The target was serine acetyltransferase.

Target sequence: MKPHDHELSHLKRCLRREVMVSDKPFSWLKTLHKAFKCPERRFYFWWRIANYLHRSGTAKKTAIRISRSLRNKYCLDIKLGSEIGEGLRIAHYVGIVITGHCVIGNNLYIRQNVTIGVKQNDQAGKIYIGDNVEIGANCCIIGDDLHIGDNVTIGAMSFINKDIPANHTVYTPKSENIMRVKKSA

Starting minibinder sequence: MSEKEKDKDEEKELKEIRSLLPFLFKDVMGFDDDGHGHDHDSHDDDDEEDSKELVKELEEIFKILFKDE

In silico complex, binder last:
């Protein structure tokens, strides 16, 4: 199978799961109708198209133009060229930054204000995230050869810079609240 | 399904796709559908030209994508 065909097949699987949202075979018409009728699915539609154009080499300039528009509209930055499996789910979009130096499996669930980034832009390191991972709001996942296993849940406000084995729930400890009675006005 | 029915179904599907694409292209360009999403000042001409170029590129890309189906 040509590399171009692989990227197109991946695009269709992603759009079927994220835009068409159906167990039926992929259909461009149904996908377009859902992108039209369901505003909450339009980010996936356009980002998957842009990433396909970038990774396949079909129209990299157009991919950048779409990506720029998405950054302005959704206030997020998921770099083109990133490898992200089907079934991506994003809650609230804003403040998500994901490096292009990553390999992420299927069914990622990610909330707002999450950073997935490498330490050094000029290094060959990648971040590897398995299938069925959930990432709570305001998490930072930073590393150059970081491996997060399948079926991991990362609690909100966590800083992750070490490998996480599969089937774990991980969270960074937080300070306790200080509660004081408010003085009357 | 007969060849004639298959051809008619394909033509109907293409027509529906073509009717949806302008809206989706407008969405990616950030146009507001509510009628008051744009300020009508004079320097919007550059944005309009950029938008027309992007629409043209997207039309060509989707032609290719539909042919590979």
């Amino acid at each position: 199978m040509k590399p171009h065909d692989h990227e197109l097949s991946h695009l269709k699987r992603c759009l079927r799961r994220e835009v068409m949202v159906s167990d039926k075979p992929f259909s461009w018409l149904k996908t377009l109708h859902k992108a039209f009728k369901c505003p909450e699915r339009r980010f996936y539609f356009w980002w998957r198209i842009a990433n396909y154009l970038h990774r396949s080499g079909t129209a990299k300039k157009t991919a950048i133009r779409i990506s720029r528009s998405l950054r302005n509209k959704y206030c997020l930055d998921i770099k083109l060229g990133s490898e992200i499996g089907e079934g991506l789910r994003i809650a609230h979009y804003v403040g998500i930054v994901i490096t292009g130096h990553c390999v992420i499996g299927n069914n990622l669930y990610i909330r707002q204000n999450v950073t997935i980034g490498v330490k050094q832009n000029d290094q060959a390191g990648k971040i590897y995230i398995g299938d069925n991972v959930e990432i709570g709001a305001n998490c930072c996942i930073i590393g150059d050869d970081l491996h997060i296993g399948d079926n991991v849940t990362i609690g909100a406000m966590s800083f992750i810079n070490k490998d996480i084995p599969a089937n774990h729930t991980v969270y960074t400890p937080k300070s306790e609240n200080i509660m004081r009675v408010k003085k009357s006005a | 399904m007969s060849e004639k029915e298959k051809d008619k179904d394909e033509e109907k599907e293409l027509k529906e796709i073509r009717s949806l694409l302008p809206f989706l292209f407008k969405d990616v360009m950030g146009f507001d559908d509510d009628g008051h999403g744009h300020d009508h000042d004079s320097h919007d001409d550059d944005d309009e030209e950029d938008s027309k170029e992007l629409v043209k590129e997207l039309e060509e890309i989707f032609k290719i994508l539909f042919k590979d189906e």

Every structure and binding outcome described here came from computation rather than experiment.

## Mutant 1: D27Q

In the binder's first helix, D27 formed salt bridges with target R42 and K73. With D27Q, predicted binding moved downward, and the parent sequence was kept. Glutamine hydrogen-bonded to R42 and retained a backbone hydrogen bond to K73, but the salt bridges disappeared, suggesting that this basic patch favored a negative charge.

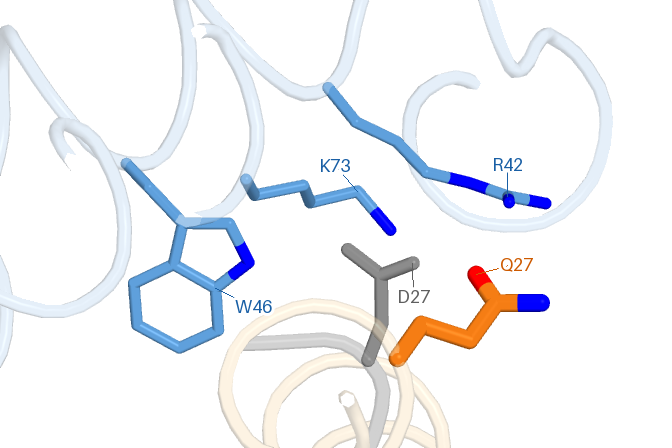
D27Q is shown with the old side chain in gray, the new one in orange, and target R42, W46 and K73 in blue. In every panel, a dashed line is a polar contact in that particular model; a bond that most other predictions lack is treated as absent in the text.

## Mutant 2: E16I/F23Y

Also in the first helix, E16 lay against target L29, and F23 against target F36 and R42. When E16I/F23Y was tried, modelled binding held about steady, and neither mutation was kept. Isoleucine made no lasting contact and tyrosine retained only F36, so the lost contacts were probably minor.

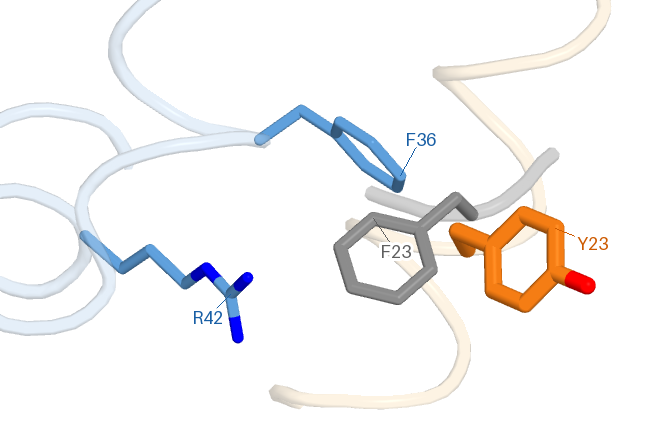
F23Y is shown with target F36 and R42.

## Mutant 3: L24I/V28E

First-helix L24 sat among target L32, A35 and F45, while V28 touched target W46 and made a backbone hydrogen bond to target S69. L24I/V28E was predicted to hurt binding and was dropped. The binder could no longer be placed reliably. A charge beside W46 was a plausible cause, though the branching of isoleucine may also have mattered.

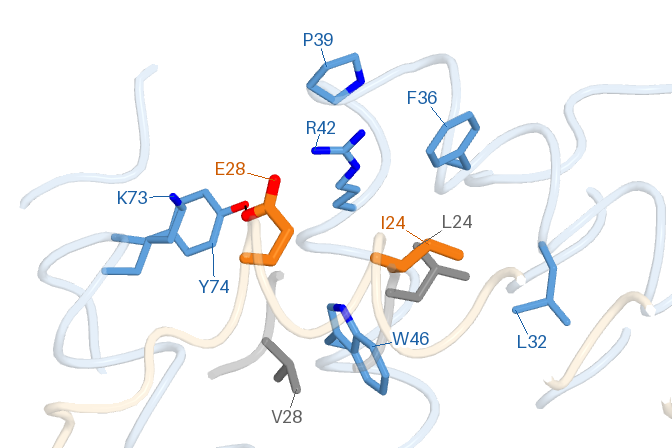
L24I/V28E is shown with target residues including L32, F36, R42 and W46.

## Mutant 4: L21F

The binder's L21 rested on target L32 from the first helix. With L21F, the modelled complex seemed more loosely bound, so leucine stayed. Phenylalanine only grazed L32, perhaps because its rigid ring fitted the space poorly.

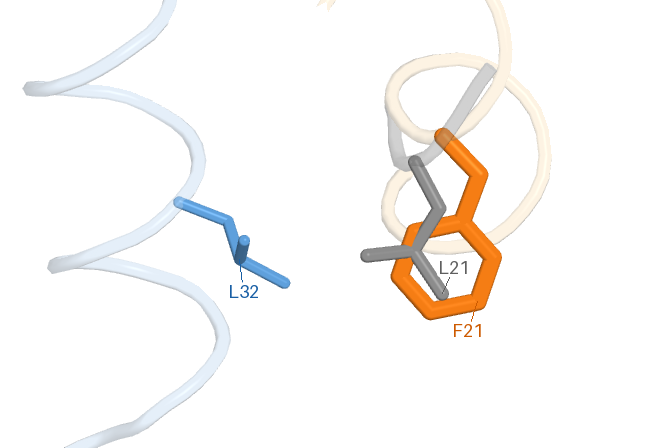
L21F is shown with target L32.

## Mutant 5: V28L

V28L replaced the first-helix valine that contacted target W46 and S69. This mutant was predicted to bind more strongly and became the parent sequence. Leucine lost the backbone hydrogen bond but packed against target W46, I66, S69 and L70, and binder L58 also reached I66. The longer side chain probably filled a largely hydrophobic patch that valine had only partly covered.

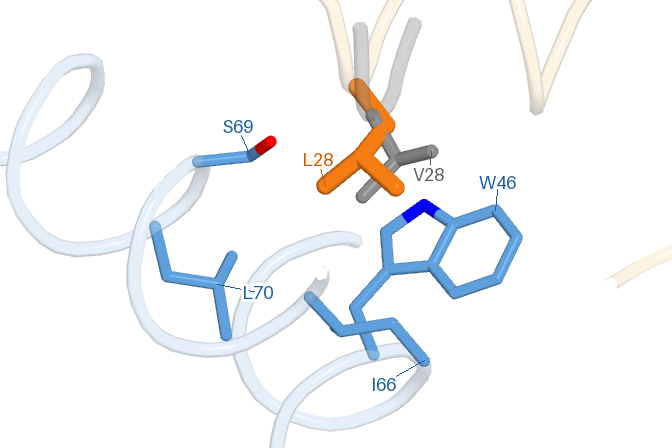
V28L is shown with target W46, I66, S69 and L70.

## Mutant 6: L65M

Late in the binder's second helix, L65 leaned on target W28. The computed direction for binding with L65M was downward, and it was discarded. Methionine touched target W28 and Y52, but binder L58 lost target I66 and binder F62 lost target W46. The added reach may have come at the cost of packing along the helix.

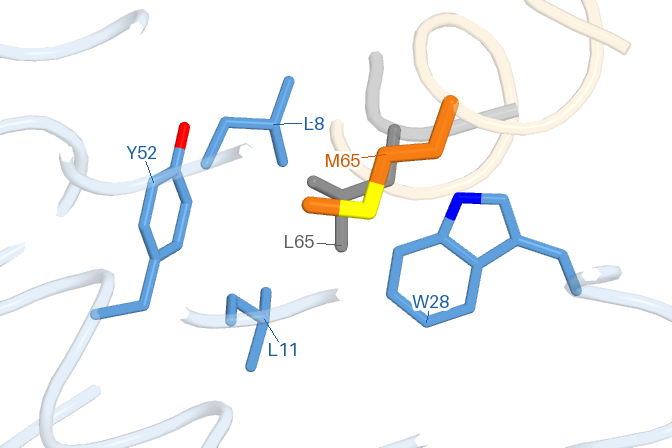
L65M is shown with target L8, L11, W28 and Y52.

## Mutant 7: E53D/E57F

Second-helix E53 and E57 formed salt bridges with target R65, and E57 hydrogen-bonded to target T62. Modelled binding dropped with E53D/E57F, so the glutamates stayed. The binder shifted, with aspartate against T62 and phenylalanine against target W46, I49, L53, T62 and I66. Binder L58 and I61 lost packing, suggesting that the ring displaced useful contacts, although the lost glutamate salt bridges could also have contributed.

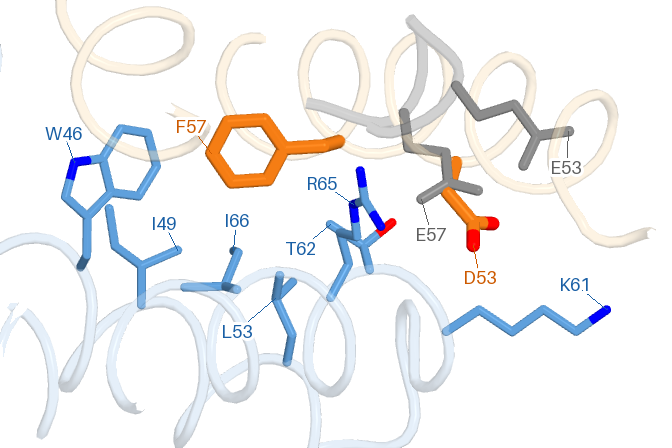
E53D/E57F is shown with target residues including W46, T62, R65 and I66.

## Mutant 8: L28F/F66Y/E69L

Binder L28 covered the patch around target W46, second-helix F66 touched target W28 and L32, and terminal E69 brushed target K12 and W28. L28F/F66Y/E69L hurt predicted binding severely and was rejected. The new F28 kept leucine's partners and L69 settled against K12 and W28, but Y66 lost L32. Binder L21, L58 and F62 also lost contacts, hinting at disturbed packing that could not be assigned to any one mutation.

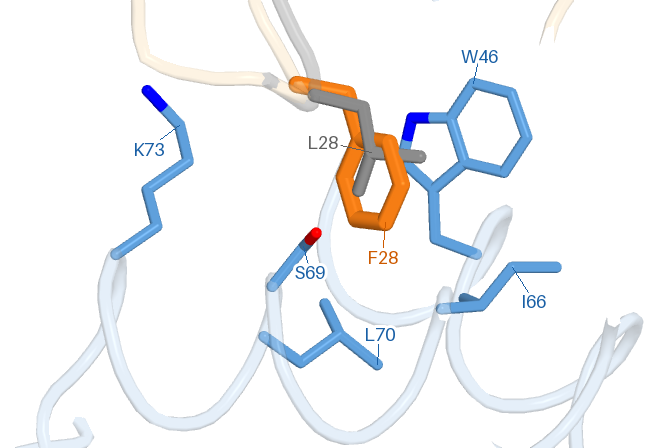
L28F is shown with target W46, I66, S69, L70 and K73.

## Mutant 9: L28N/L54A

Binder L28 contacted target W46, I66, S69 and L70, while second-helix L54 lay along target R65. With L28N/L54A, the modelled complex seemed far more loosely bound, and the leucines were retained. Asparagine kept only W46, and alanine scarcely reached target T62 and R65. Lost hydrophobic coverage at either site could have explained the decline.

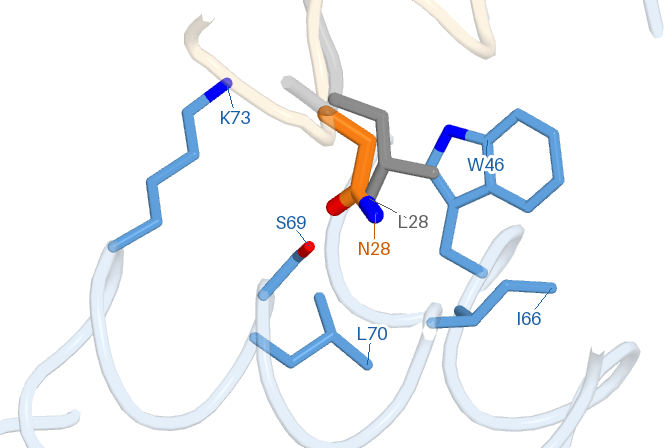
L28N is shown with target W46, I66, S69, L70 and K73.

## Mutant 10: L58F

In the second helix, L58 packed against target W46 and I66. The L58F mutant was expected to bind more weakly than the parent sequence and was set aside. Phenylalanine found no stable contact, and binder F62 lost target F45, W46 and I49. The ring was probably too bulky for this stretch of helix to seat properly.

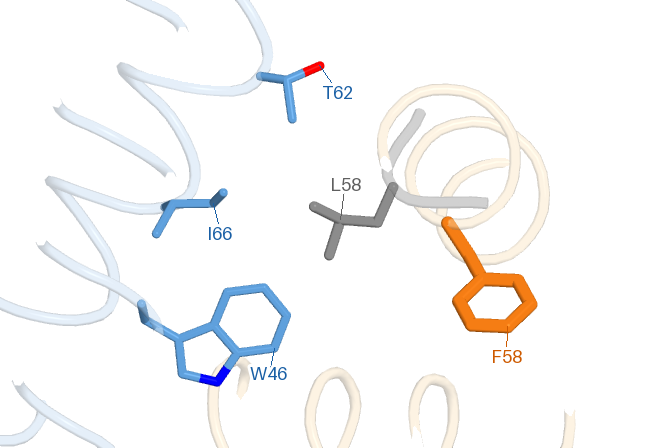
L58F is shown with target W46, T62 and I66.

## Mutant 11: E69R

The binder's last residue, E69, only skimmed target K12 and W28. Predicted binding showed no clear movement with E69R, and the parent sequence stood. Arginine kept just a faint contact with K12, suggesting that charge mattered little here.

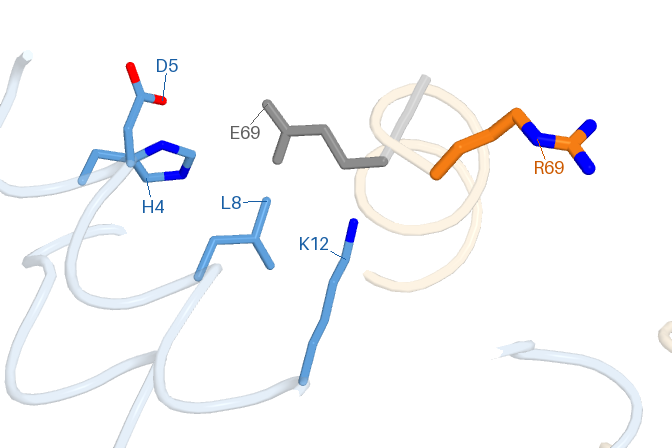
E69R is shown with target H4, D5, L8 and K12.

## Mutant 12: L21E/E53Q/E57R

Binder L21 touched target L32, while binder E53 and E57 paired with target R65. When L21E/E53Q/E57R was tried, modelled binding fell sharply, and the mutant was dropped. No reliable binding arrangement emerged. An acid facing L32, the loss of salt bridges and repulsion from R65 were all possible causes.

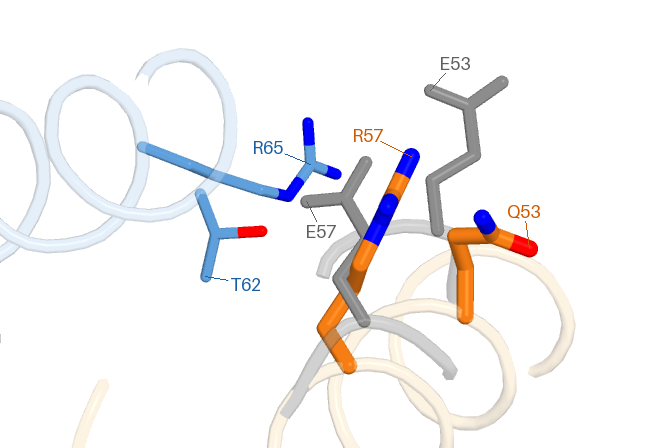
E53Q/E57R is shown with target T62 and R65.

## Mutant 13: I17Q/D32E/E60R

First-helix I17 lay against target L29 and L32, whereas the binder's loop residue D32 and second-helix E60 had no lasting target contact. I17Q/D32E/E60R helped predicted binding, and all three mutations entered the parent sequence. Glutamine kept isoleucine's partners, binder E32 remained free, and R60 grazed target A59, while binder E57 lost its hydrogen bond to target T62. These contacts did not explain the gain, and no mutation could be credited alone.

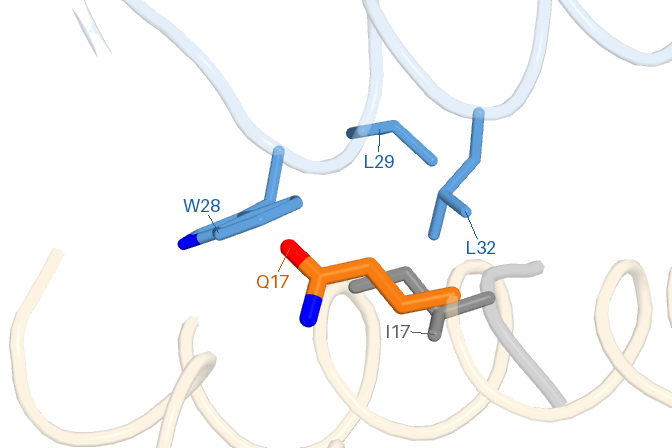
I17Q is shown with target W28, L29 and L32.

## Mutant 14: L20K

From the first helix, L20 nestled against target L32, H33 and F36. With L20K, the complex was predicted to be more loosely bound, so leucine stayed. Lysine retained only F36. Its charge probably suited this mostly nonpolar surface poorly, despite new contacts from binder L14 and Q17.

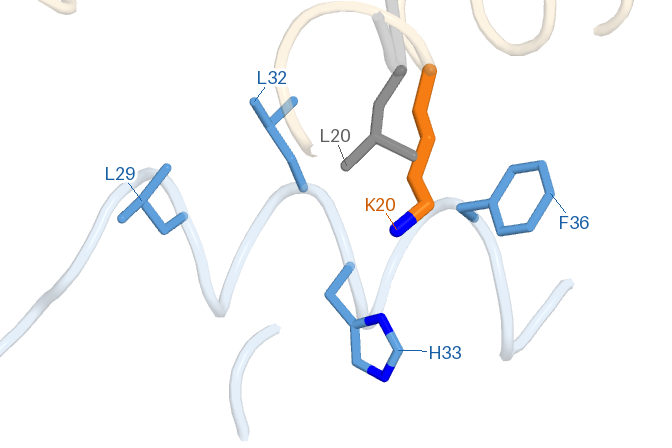
L20K is shown with target L29, L32, H33 and F36.

## Mutant 15: D27N/L28D/L58M

Binder D27 paired with target R42 and K73, and binder L28 and L58 shared the patch around target W46 and I66. D27N/L28D/L58M did great harm to computed binding and was discarded. The binder had no dependable placement. Neutralizing position 27 and putting an acid at 28 echoed earlier losses and probably contributed, while methionine's role remained unknown.

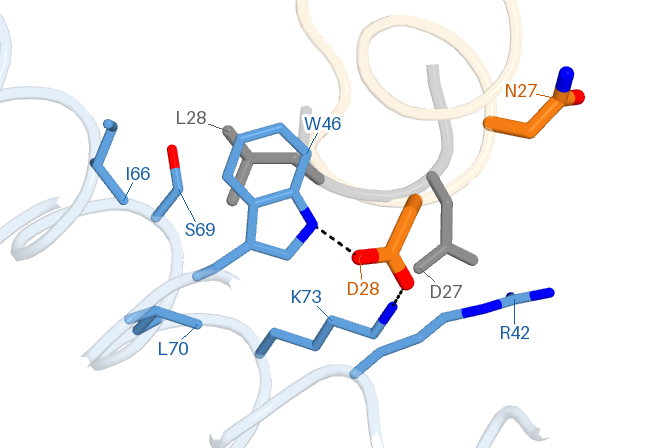
D27N/L28D is shown with target residues including R42, W46, L70 and K73.

## Mutant 16: H43E/D50E

H43, in the binder's loop, had no stable target contact, and second-helix D50 lightly touched target R65. The H43E/D50E mutant was expected to bind on par with the parent sequence and was not adopted. Binder E43 stayed free, while E50 made a backbone hydrogen bond to R65 that apparently added little.

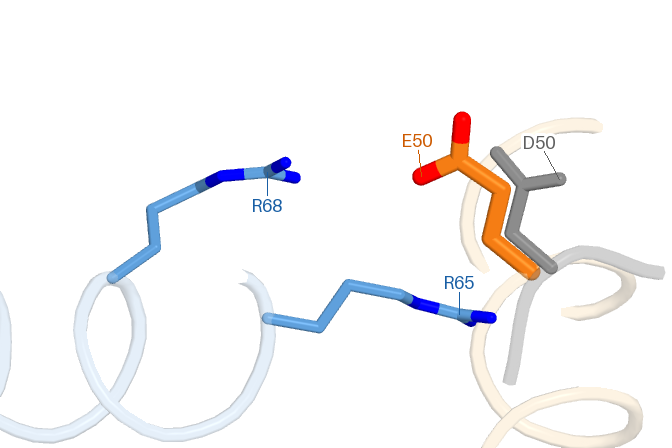
D50E is shown with target R65 and R68.

## Mutant 17: Q17L

First-helix Q17 rested on target L29 and L32. For Q17L, predicted binding was essentially level, and glutamine stayed. Leucine kept those contacts and added target W28, so the position seemed to tolerate both polar and nonpolar side chains.

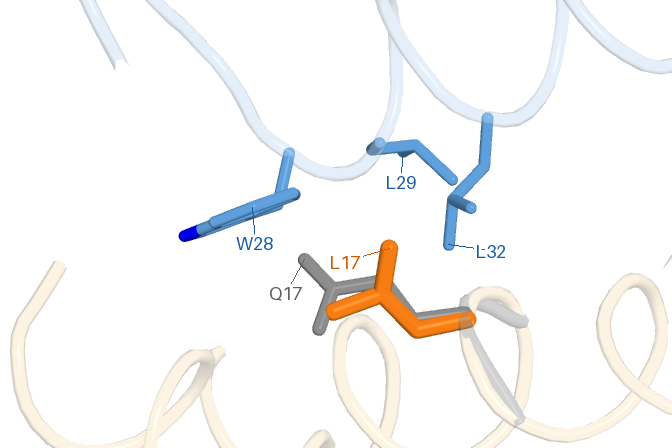
Q17L is shown with target W28, L29 and L32.

## Mutant 18: E13K/M29F

In the first helix, E13 brushed target L29, while M29 made no lasting contact. Modelled binding rose with E13K/M29F, which became the parent sequence. Lysine did not engage the target, but phenylalanine packed against target I66 and S69, and binder L58 traded target W46 for T62. The ring plausibly extended the hydrophobic coverage beside binder L28, although neither mutation was tested alone.

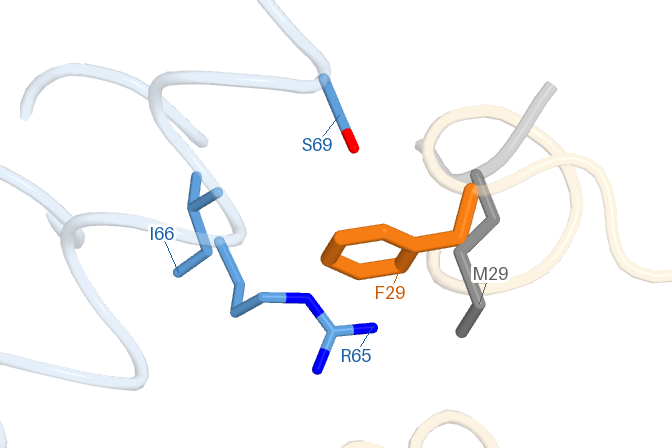
M29F is shown with target R65, I66 and S69.

## The final design

The best design carried E13K/I17Q/V28L/M29F/D32E/E60R. It was predicted to bind far better than the start, with a confidently modelled interface.

Final sequence: MSEKEKDKDEEKKLKEQRSLLPFLFKDLFGFEDDGHGHDHDSHDDDDEEDSKELVKELERIFKILFKDE

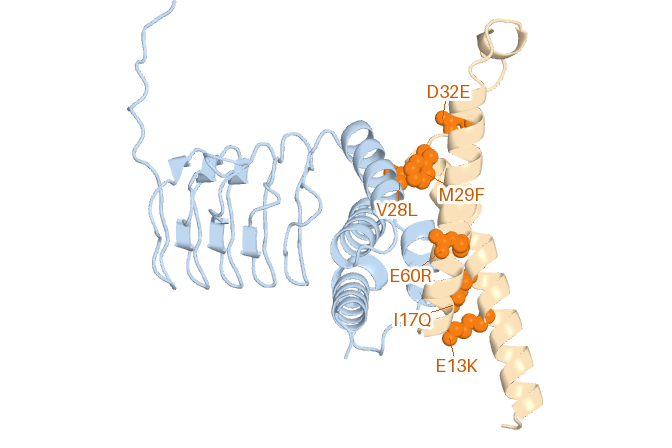
The final complex is shown with the target in pale blue, the binder in pale orange and the mutated side chains as orange spheres.

## What the predictions favored

The predictions favored two helices presenting a hydrophobic face, with an acid at binder position 27 to meet target R42 and K73. The clearest gain came from leucine at 28, against target W46, S69 and L70, with phenylalanine at 29 a likely help. Leucine also fared best of the residues tried at binder positions 20, 21, 58 and 65. Binder L24, F25, I61, F62 and F66 supplied further nonpolar packing, though none was mutated alone.

Binder positions 17 and 69 appeared tolerant. Mutants that replaced the binder's E53 and E57 fared worse, but neither residue held a steady contact in the final complex, leaving their importance uncertain. The predictions argued against neutralizing D27, placing phenylalanine at 21 or 58, and introducing lysine at 20 or methionine at 65. On the evidence of combined mutants, they also disfavored polar or acidic side chains at 28.